The most distinctive feature of this site was an aspartate in a loop, followed by a second aspartate and a glycine. The target was a phage portal protein from Lysinibacillus, possibly only one domain of it. The binder was an antibody Fv with a heavy chain (HC) and a light chain (LC).

Target sequence: MRTLYKIDENGFMLYGEEIFLLEDELTPDDGIYVGKPLPTNELGHQLPFQKIKWDGTQWIEGETEEEKNEREAQQLLESLKPSPNEIANAELEIKIVTMLTELEVIQ

Starting design: VH: QVQLVQSGAEVKKPGSSVKVSCKASGGSISNYLISWVRQAPGQGLEWMGWINVIYGTTNYAQKFQGRVIITADESSNTAYMELNSLKSEDTAVYYCAKALGYYDEYVYINEGGALDIWGQGTMVTVSS VL: DIVLTQTPLSLPVSLGDQASISCRSSQSLVSSNGNTRLHWYLQKPGQSPKLLIYKVSNRFSGVPDRFSGSGSGTDFTLKISRVEAEDLGVYFCSQLYSTTALTFGAGTKLELK

Modelled complex:
């Protein structure tokens, strides 16, 4: 019995389309299948990929440098956004300063 | 261009065996699923079996189970069909044909068993 | 085993005629993945068979567009819109519903009147 992974015409693995094939069965006729196991680390855990791609001989990372840079930039932008608590605290501080400014003008 | 070239005609006596060769050129036989199909004079086509060459796995039509042996030799780029215990009813033209698609150690492209490239045929005559 | 019944067994035509050949299966050929593994071949006199149509309606490379295939389930048709002299010969359908049993129809001879 072998695990086969379905890929698209550019070599990217299609998630959820894995099949198990008995030794005397022909492969399905609905696409391109690859029977090489996904690579694992020394502990047996699957190596992390952003986009799993077959290059003709092995499974590789198919995320481009441009895509990686864009993903990392988006992650940085998300980490720089103030949390709802930070926004609420800033709004409260402005209200307090405003009130204190108005009271001094009166005093 | 992929081509399949078969061995020459054979005349055989009942009870004997025949082994027909099918040599590929323009591509590697290791990338093919090879079927054998025969055609008795004036009759239709009859599938005998196939071999997945890279894995060496075979599947034979029930009618021929026990009498047919399909093999391949990657080093000579040649597939073989051996039919034993010949009878006069085995007189036919024997064809090898490859299935449309591509097969290697890891990559499988199957198009439903359609046979896109055929050899020229080998006449086997069984007479006493 | 799945039996493929072709009709007619002989089809006399004049050049330029439209021709239609039927292939009927003893059971549905629709596989679990939705594909139908029904193929058509032409065998010209003295030649090996040649693939025309695979998986019902897909025209093989180099086959003229006057050939078309259609059908579903158990009932399949090969049509030739305008018969030419090079189209004469015997047409076979074949199926591979089960990966263990490829079968052929008995053939339809396309011949001149």

Residues were numbered sequentially along each chain as shown. Structures and outcomes alike were computed, not measured, so real experiments might show different effects on binding.

The aspartate was target D29. In the starting model the light chain gathered around it: LC N33, N35 and K55 hydrogen-bonded to it, and LC R37 formed a salt bridge. The heavy chain covered a greasier surface. HC L33 and W50 lay against target L26, V107 against W54, and I109 against I32. HC Y55 and Y108 reached R2, while Y106 and Y108 paired backbone to backbone with G35 and Y33. The starting design was the first working design.

**Step 1: LC R37H**

The mutation was LC R37H, in CDR-L1. Carrying R37H, the binder was predicted to attach to the target more firmly, and H37 entered the working design. R37 had made a salt bridge with target D29; H37 made a hydrogen bond to it and still lay against it. LC K55 gained a salt bridge with D29, while HC N110 lost its packing there. Perhaps the lysine's charge made up for the arginine's.

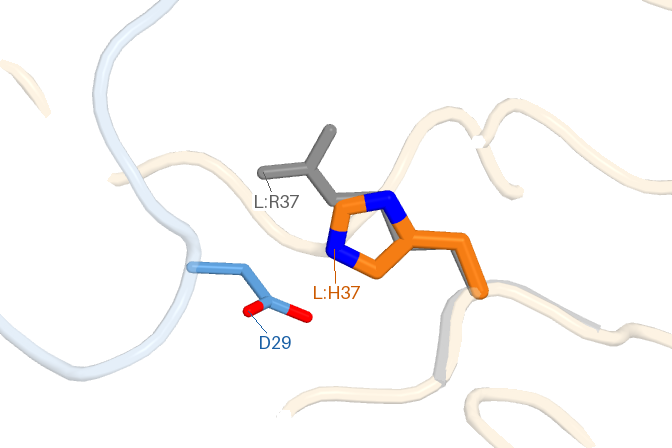
LC R37H beside target D29, with the old side chain in gray, the new one in orange and the target in blue; the old binder is laid onto the new pose. Dashes in these pictures mark polar contacts in a single prediction; a bond that most other predictions lack is treated as absent in the text.

**Step 2: HC L100W**

The mutation was HC L100W, in CDR-H3. Binding-wise, the L100W variant was predicted to be impaired, and the working design stayed as it was. Neither leucine nor tryptophan held a steady contact with the target. The one recorded loss was at a distance: LC K55 no longer hydrogen-bonded to the backbone of target D29. The contacts did not show how the larger side chain might have caused that.

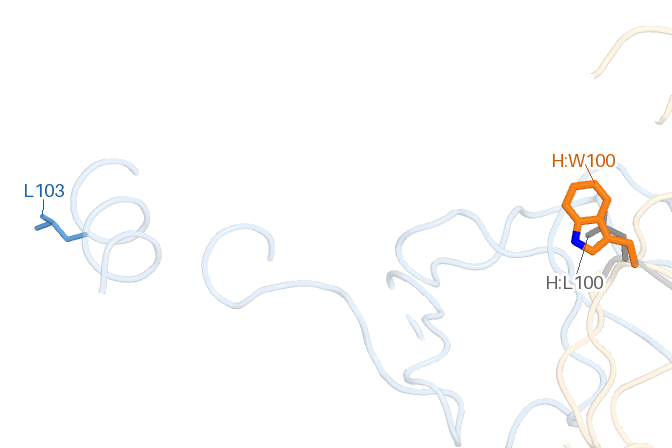
HC L100W, with target L103 drawn.

**Step 3: HC L33Y + LC N35S**

The mutations were HC L33Y, in CDR-H1, and LC N35S, in CDR-L1. The double variant was predicted to bind the target worse, and was not kept. Y33 still packed against target L26, as L33 had. S35 kept a hydrogen bond to target D29 but lost the packing of N35, probably because serine is smaller. HC N110 regained contact with D29. The two changes were not tested apart, so neither could be blamed.

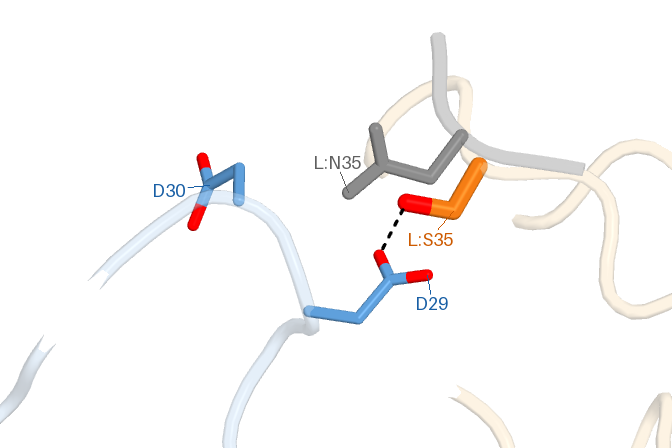
LC N35S, with target D29 and D30 drawn.

**Step 4: HC V107W**

The mutation was HC V107W, in CDR-H3. Carrying V107W, the binder was expected to attach to the target far less firmly, and the working design was unchanged. V107 had rested against target W54, a small greasy side chain on a broad aromatic one. The model could not place W107 reliably. Tryptophan is also greasy, so its much greater size was the likelier problem.

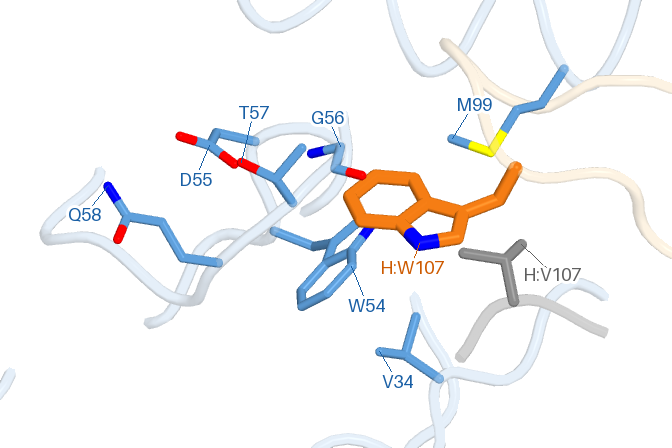
HC V107W laid onto the earlier design's pose, with target V34, W54, D55, G56, T57, Q58 and M99 drawn.

**Step 5: HC I109S + LC N35I**

The mutations were HC I109S, in CDR-H3, and LC N35I, in CDR-L1. Binding-wise, the double variant was predicted to be severely impaired, and it was set aside. I109 had packed on target I32, and N35 had hydrogen-bonded to D29; neither replacement could be placed with confidence. The swap put a polar group where a greasy one had been, and a greasy one beside an acid. Both mismatches may have mattered, but their shares could not be separated.

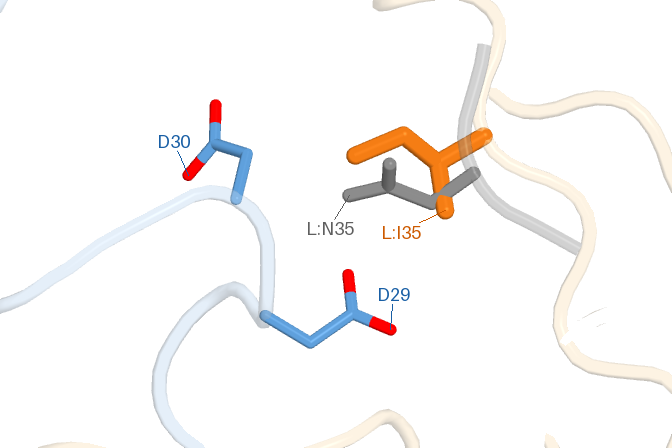
LC N35I, with target D29 and D30 drawn.

**Step 6: HC W50D + LC L96A**

The mutations were HC W50D, in CDR-H2, and LC L96A, in CDR-L3. The double variant was predicted to bind the target worse, and the working design stood. W50 had packed on target L26, whereas D50 held no steady contact. LC L96 had only grazed L26, and A96 did not hold it either. HC L33 also lost its packing on L26, though N110 gained some on D29. An acid is a poor partner for leucine, which may explain part of the loss.

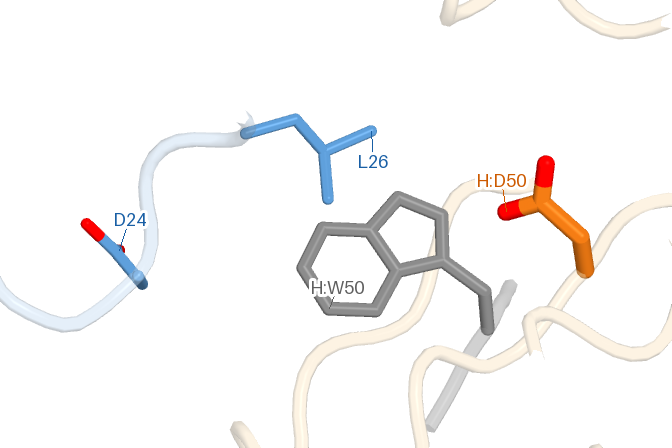
HC W50D, with target D24 and L26 drawn.

**Step 7: LC N33S + LC L96G**

The mutations were LC N33S, in CDR-L1, and LC L96G, in CDR-L3. Carrying both, the binder was predicted to attach to the target more firmly, and both joined the working design. In the design it replaced, N33 had made only slight contact with target P28 and D30; S33 hydrogen-bonded to D29 and packed on D30. G96 gave up the faint touch on L26, and HC Y108 lost its packing on Y33. The new polar contact at D29 may have helped, but the pair was not split.

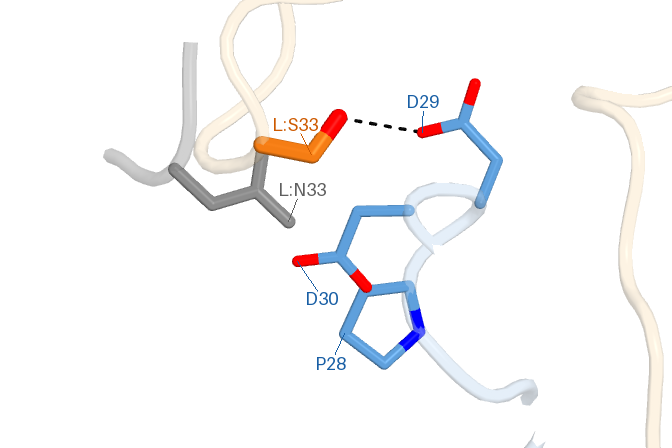
LC N33S, with target P28, D29 and D30 drawn.

**Step 8: HC L33W**

The mutation was HC L33W, in CDR-H1. Binding-wise, the L33W variant was predicted to be much impaired, and L33 stayed. W33 still packed on target L26, so that contact did not explain the drop. Nearby, HC T57 lost its hydrogen bond to the backbone of target E23 and its packing there, while HC Y55 moved onto E23. The bulk of tryptophan may have disturbed its surroundings.

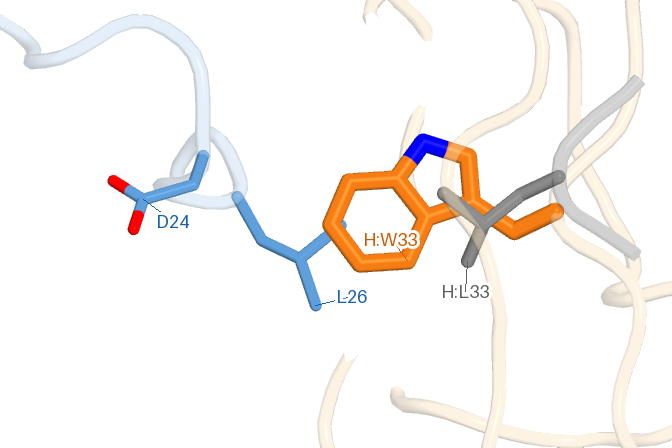
HC L33W, with target D24 and L26 drawn.

**Step 9: HC V107N**

The mutation was HC V107N, in CDR-H3. The V107N variant was predicted to bind the target far worse, and V107 was retained. Asparagine is closer to valine in size than tryptophan is, but it is polar. The valine's packing on target W54 was gone, and the model gave no dependable position for N107. Losing a greasy partner for W54 was a plausible reason.

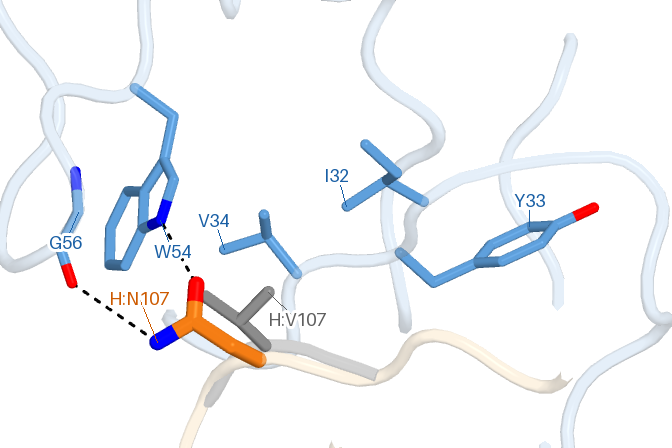
HC V107N, with target I32, Y33, V34, W54 and G56 drawn.

**Step 10: HC D104G + LC H37R**

The mutations were HC D104G, in CDR-H3, and LC H37R, which restored the original arginine in CDR-L1. Carrying both, the binder was predicted to attach to the target more firmly, and both were carried forward. Neither D104 nor G104 touched the target steadily. R37 replaced the histidine's hydrogen bond with a salt bridge to target D29. LC S31 gained a hydrogen bond to D29 and HC Y108 regained Y33, while LC K55 lost its salt bridge and HC T57 lost E23. Both mutations made the binder less negative, which may suit an acidic loop, but their effects were not separated.

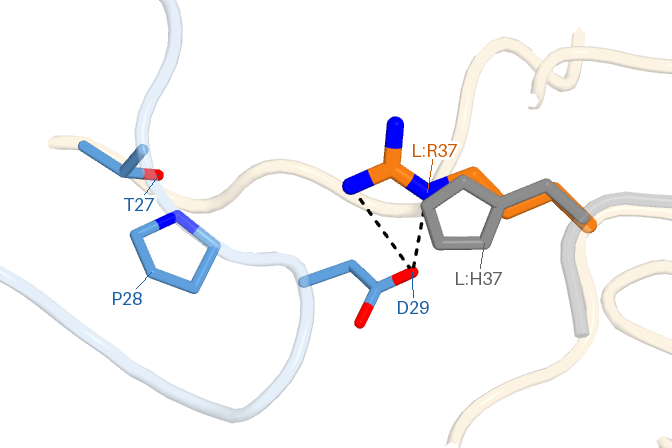
LC H37R, with target T27, P28 and D29 drawn.

**Step 11: HC Y55W + LC T99Y**

The mutations were HC Y55W, in CDR-H2, and LC T99Y, in CDR-L3. Binding-wise, the double variant was predicted to be essentially unchanged, and it was not adopted. W55 still packed on target R2 but lost the tyrosine's hydrogen bond to it. Y99 packed on L26, as T99 had. Keeping an aromatic face against R2 may have limited the cost.

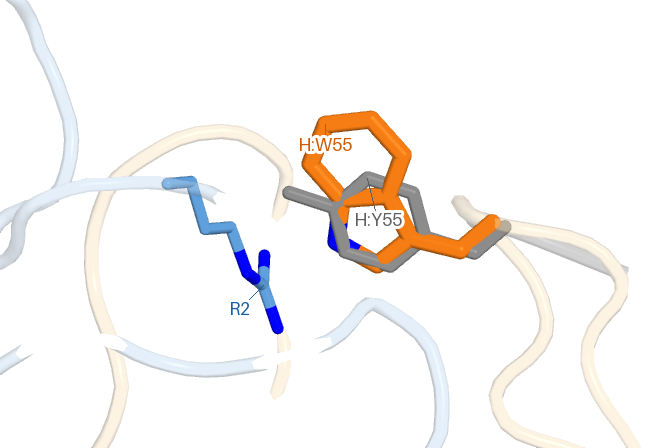
HC Y55W, with target R2 drawn.

**Step 12: HC L33D**

The mutation was HC L33D, in CDR-H1. The L33D variant was predicted to bind the target far worse, and the leucine stayed again. D33 held no steady contact, so the packing on target L26 was lost, and HC Y108 lost its packing on R2. A charged side chain probably could not replace a greasy one against leucine.

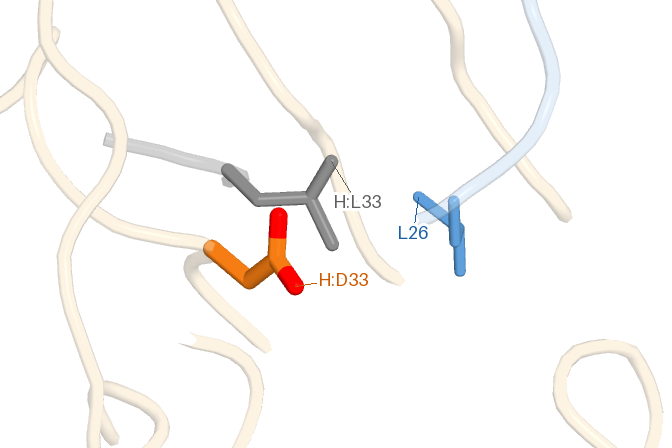
HC L33D, with target L26 drawn.

**Step 13: HC N110D + HC G112I**

The mutations were HC N110D and HC G112I, both in CDR-H3. Carrying both, the binder was expected to attach to the target far less firmly, and neither was kept. N110 had hydrogen-bonded to the backbone of target T27, and G112 had lain lightly against D29. Neither new residue could be placed reliably. An added negative charge near D29 and D30 may have been unwelcome, as may isoleucine's bulk; the test could not tell which.

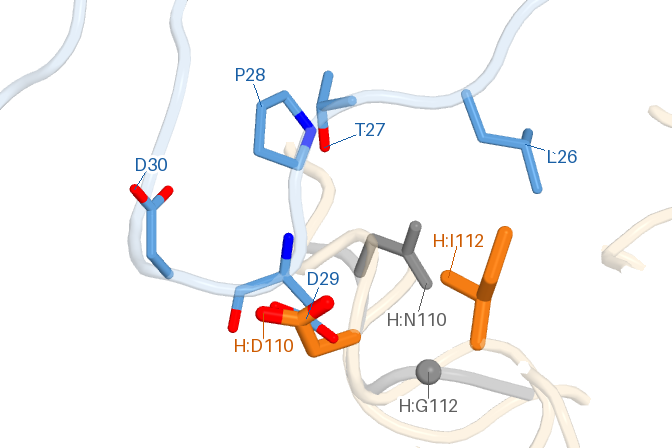
HC N110D and G112I laid onto the earlier design's pose, with target L26, T27, P28, D29 and D30 drawn.

**Step 14: HC Y55K**

The mutation was HC Y55K, in CDR-H2. Binding-wise, the Y55K variant was predicted to be about unchanged, and the working design kept its tyrosine. Y55 had hydrogen-bonded to target R2 and packed on it; K55 instead set one positive charge near another. That should be unfavorable, yet little changed, so the contact with R2 may contribute little overall.

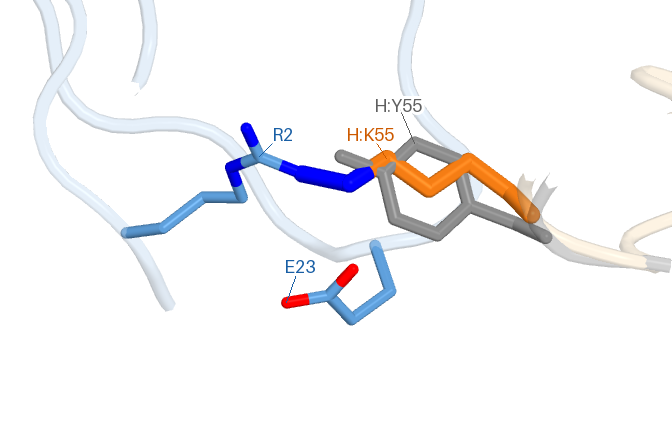
HC Y55K, with target R2 and E23 drawn.

**Step 15: HC Y55I + LC S33N**

The mutations were HC Y55I, in CDR-H2, and LC S33N, which restored the original asparagine in CDR-L1. The double variant was predicted to bind the target about as well, and was not carried forward. I55 left target R2 and packed on E23, where HC T57 also packed. N33 kept the hydrogen bond to D29 but not the packing on D30, and LC S31 lost its own bond to D29. These gains and losses may have offset each other.

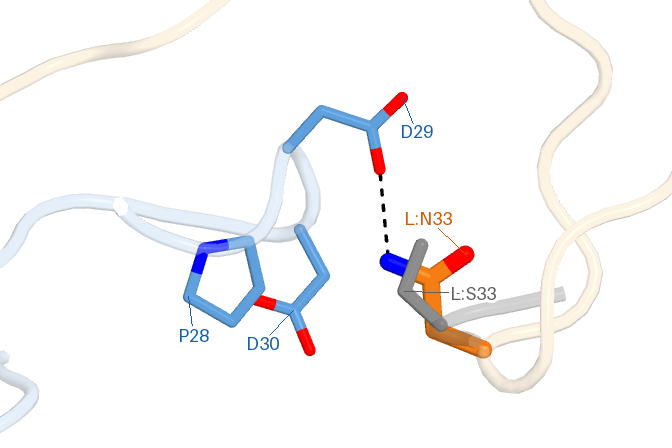
LC S33N, with target P28, D29 and D30 drawn.

**Step 16: HC Y108V**

The mutation was HC Y108V, in CDR-H3. Carrying Y108V, the binder was predicted to attach to the target with about equal firmness, and Y108 stayed. The tyrosine's hydrogen bond to target R2 and its packing on R2, L4 and Y33 disappeared. V108 kept its packing on T27 and the backbone pairing with Y33. HC T57 gained packing on E23, while LC S31 lost its bond to D29. The surviving backbone pairing may have cushioned the change.

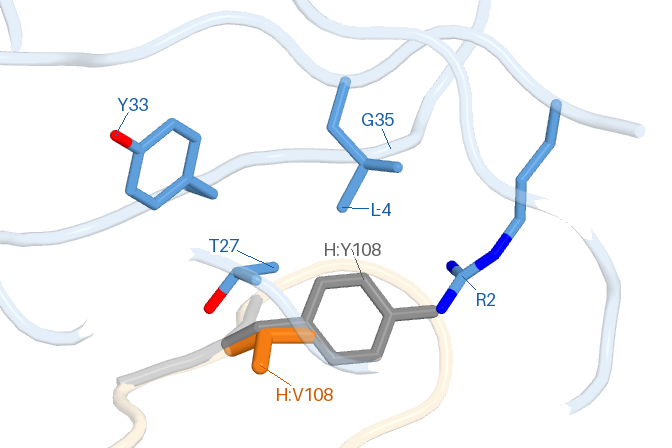
HC Y108V, with target R2, L4, T27, Y33 and G35 drawn.

**What this target wants from a binder**

The best design overall was the one from step 10, predicted to bind far better than the start. It differed from the start by HC D104G, LC N33S and LC L96G, with R37 back in place.

Final design: VH: QVQLVQSGAEVKKPGSSVKVSCKASGGSISNYLISWVRQAPGQGLEWMGWINVIYGTTNYAQKFQGRVIITADESSNTAYMELNSLKSEDTAVYYCAKALGYYGEYVYINEGGALDIWGQGTMVTVSS VL: DIVLTQTPLSLPVSLGDQASISCRSSQSLVSSSGNTRLHWYLQKPGQSPKLLIYKVSNRFSGVPDRFSGSGSGTDFTLKISRVEAEDLGVYFCSQGYSTTALTFGAGTKLELK

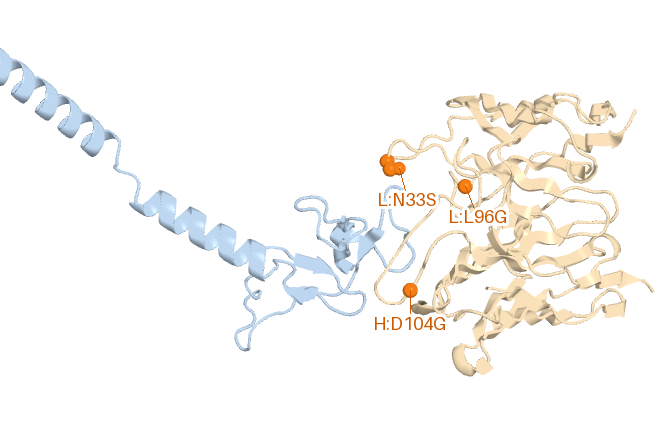
The whole final complex, with the target in pale blue, the binder in pale orange, and the side chains that differ from the start as orange spheres.

The predictions favored a greasy heavy-chain core. HC 33 should stay leucine against target L26: tryptophan and aspartate each failed badly alone, and tyrosine was in a losing pair. HC 107 should stay a small greasy residue against W54, since both a bulky and a polar replacement did much worse. HC W50 and I109 probably belong to this core too, though each was tested only alongside another mutation.

Around D29, the predictions favored a light chain with polar or positive side chains. At LC 37, histidine beat arginine in one background, and arginine returned in a winning pair in another, so either can serve. Serine or asparagine suited LC 33. LC N35 looked worth keeping, and a greasy residue there looked risky, though both its tests were paired. Extra negative charge near this acidic loop is best avoided, a caution that rests partly on paired mutations.

HC 55 was forgiving: tyrosine, tryptophan, lysine and isoleucine came out about level, the tryptophan and isoleucine in pairs. HC 108 also tolerated valine while its backbone pairing with Y33 remained. Finally, HC L100W was a reminder that a residue without steady target contact can still matter.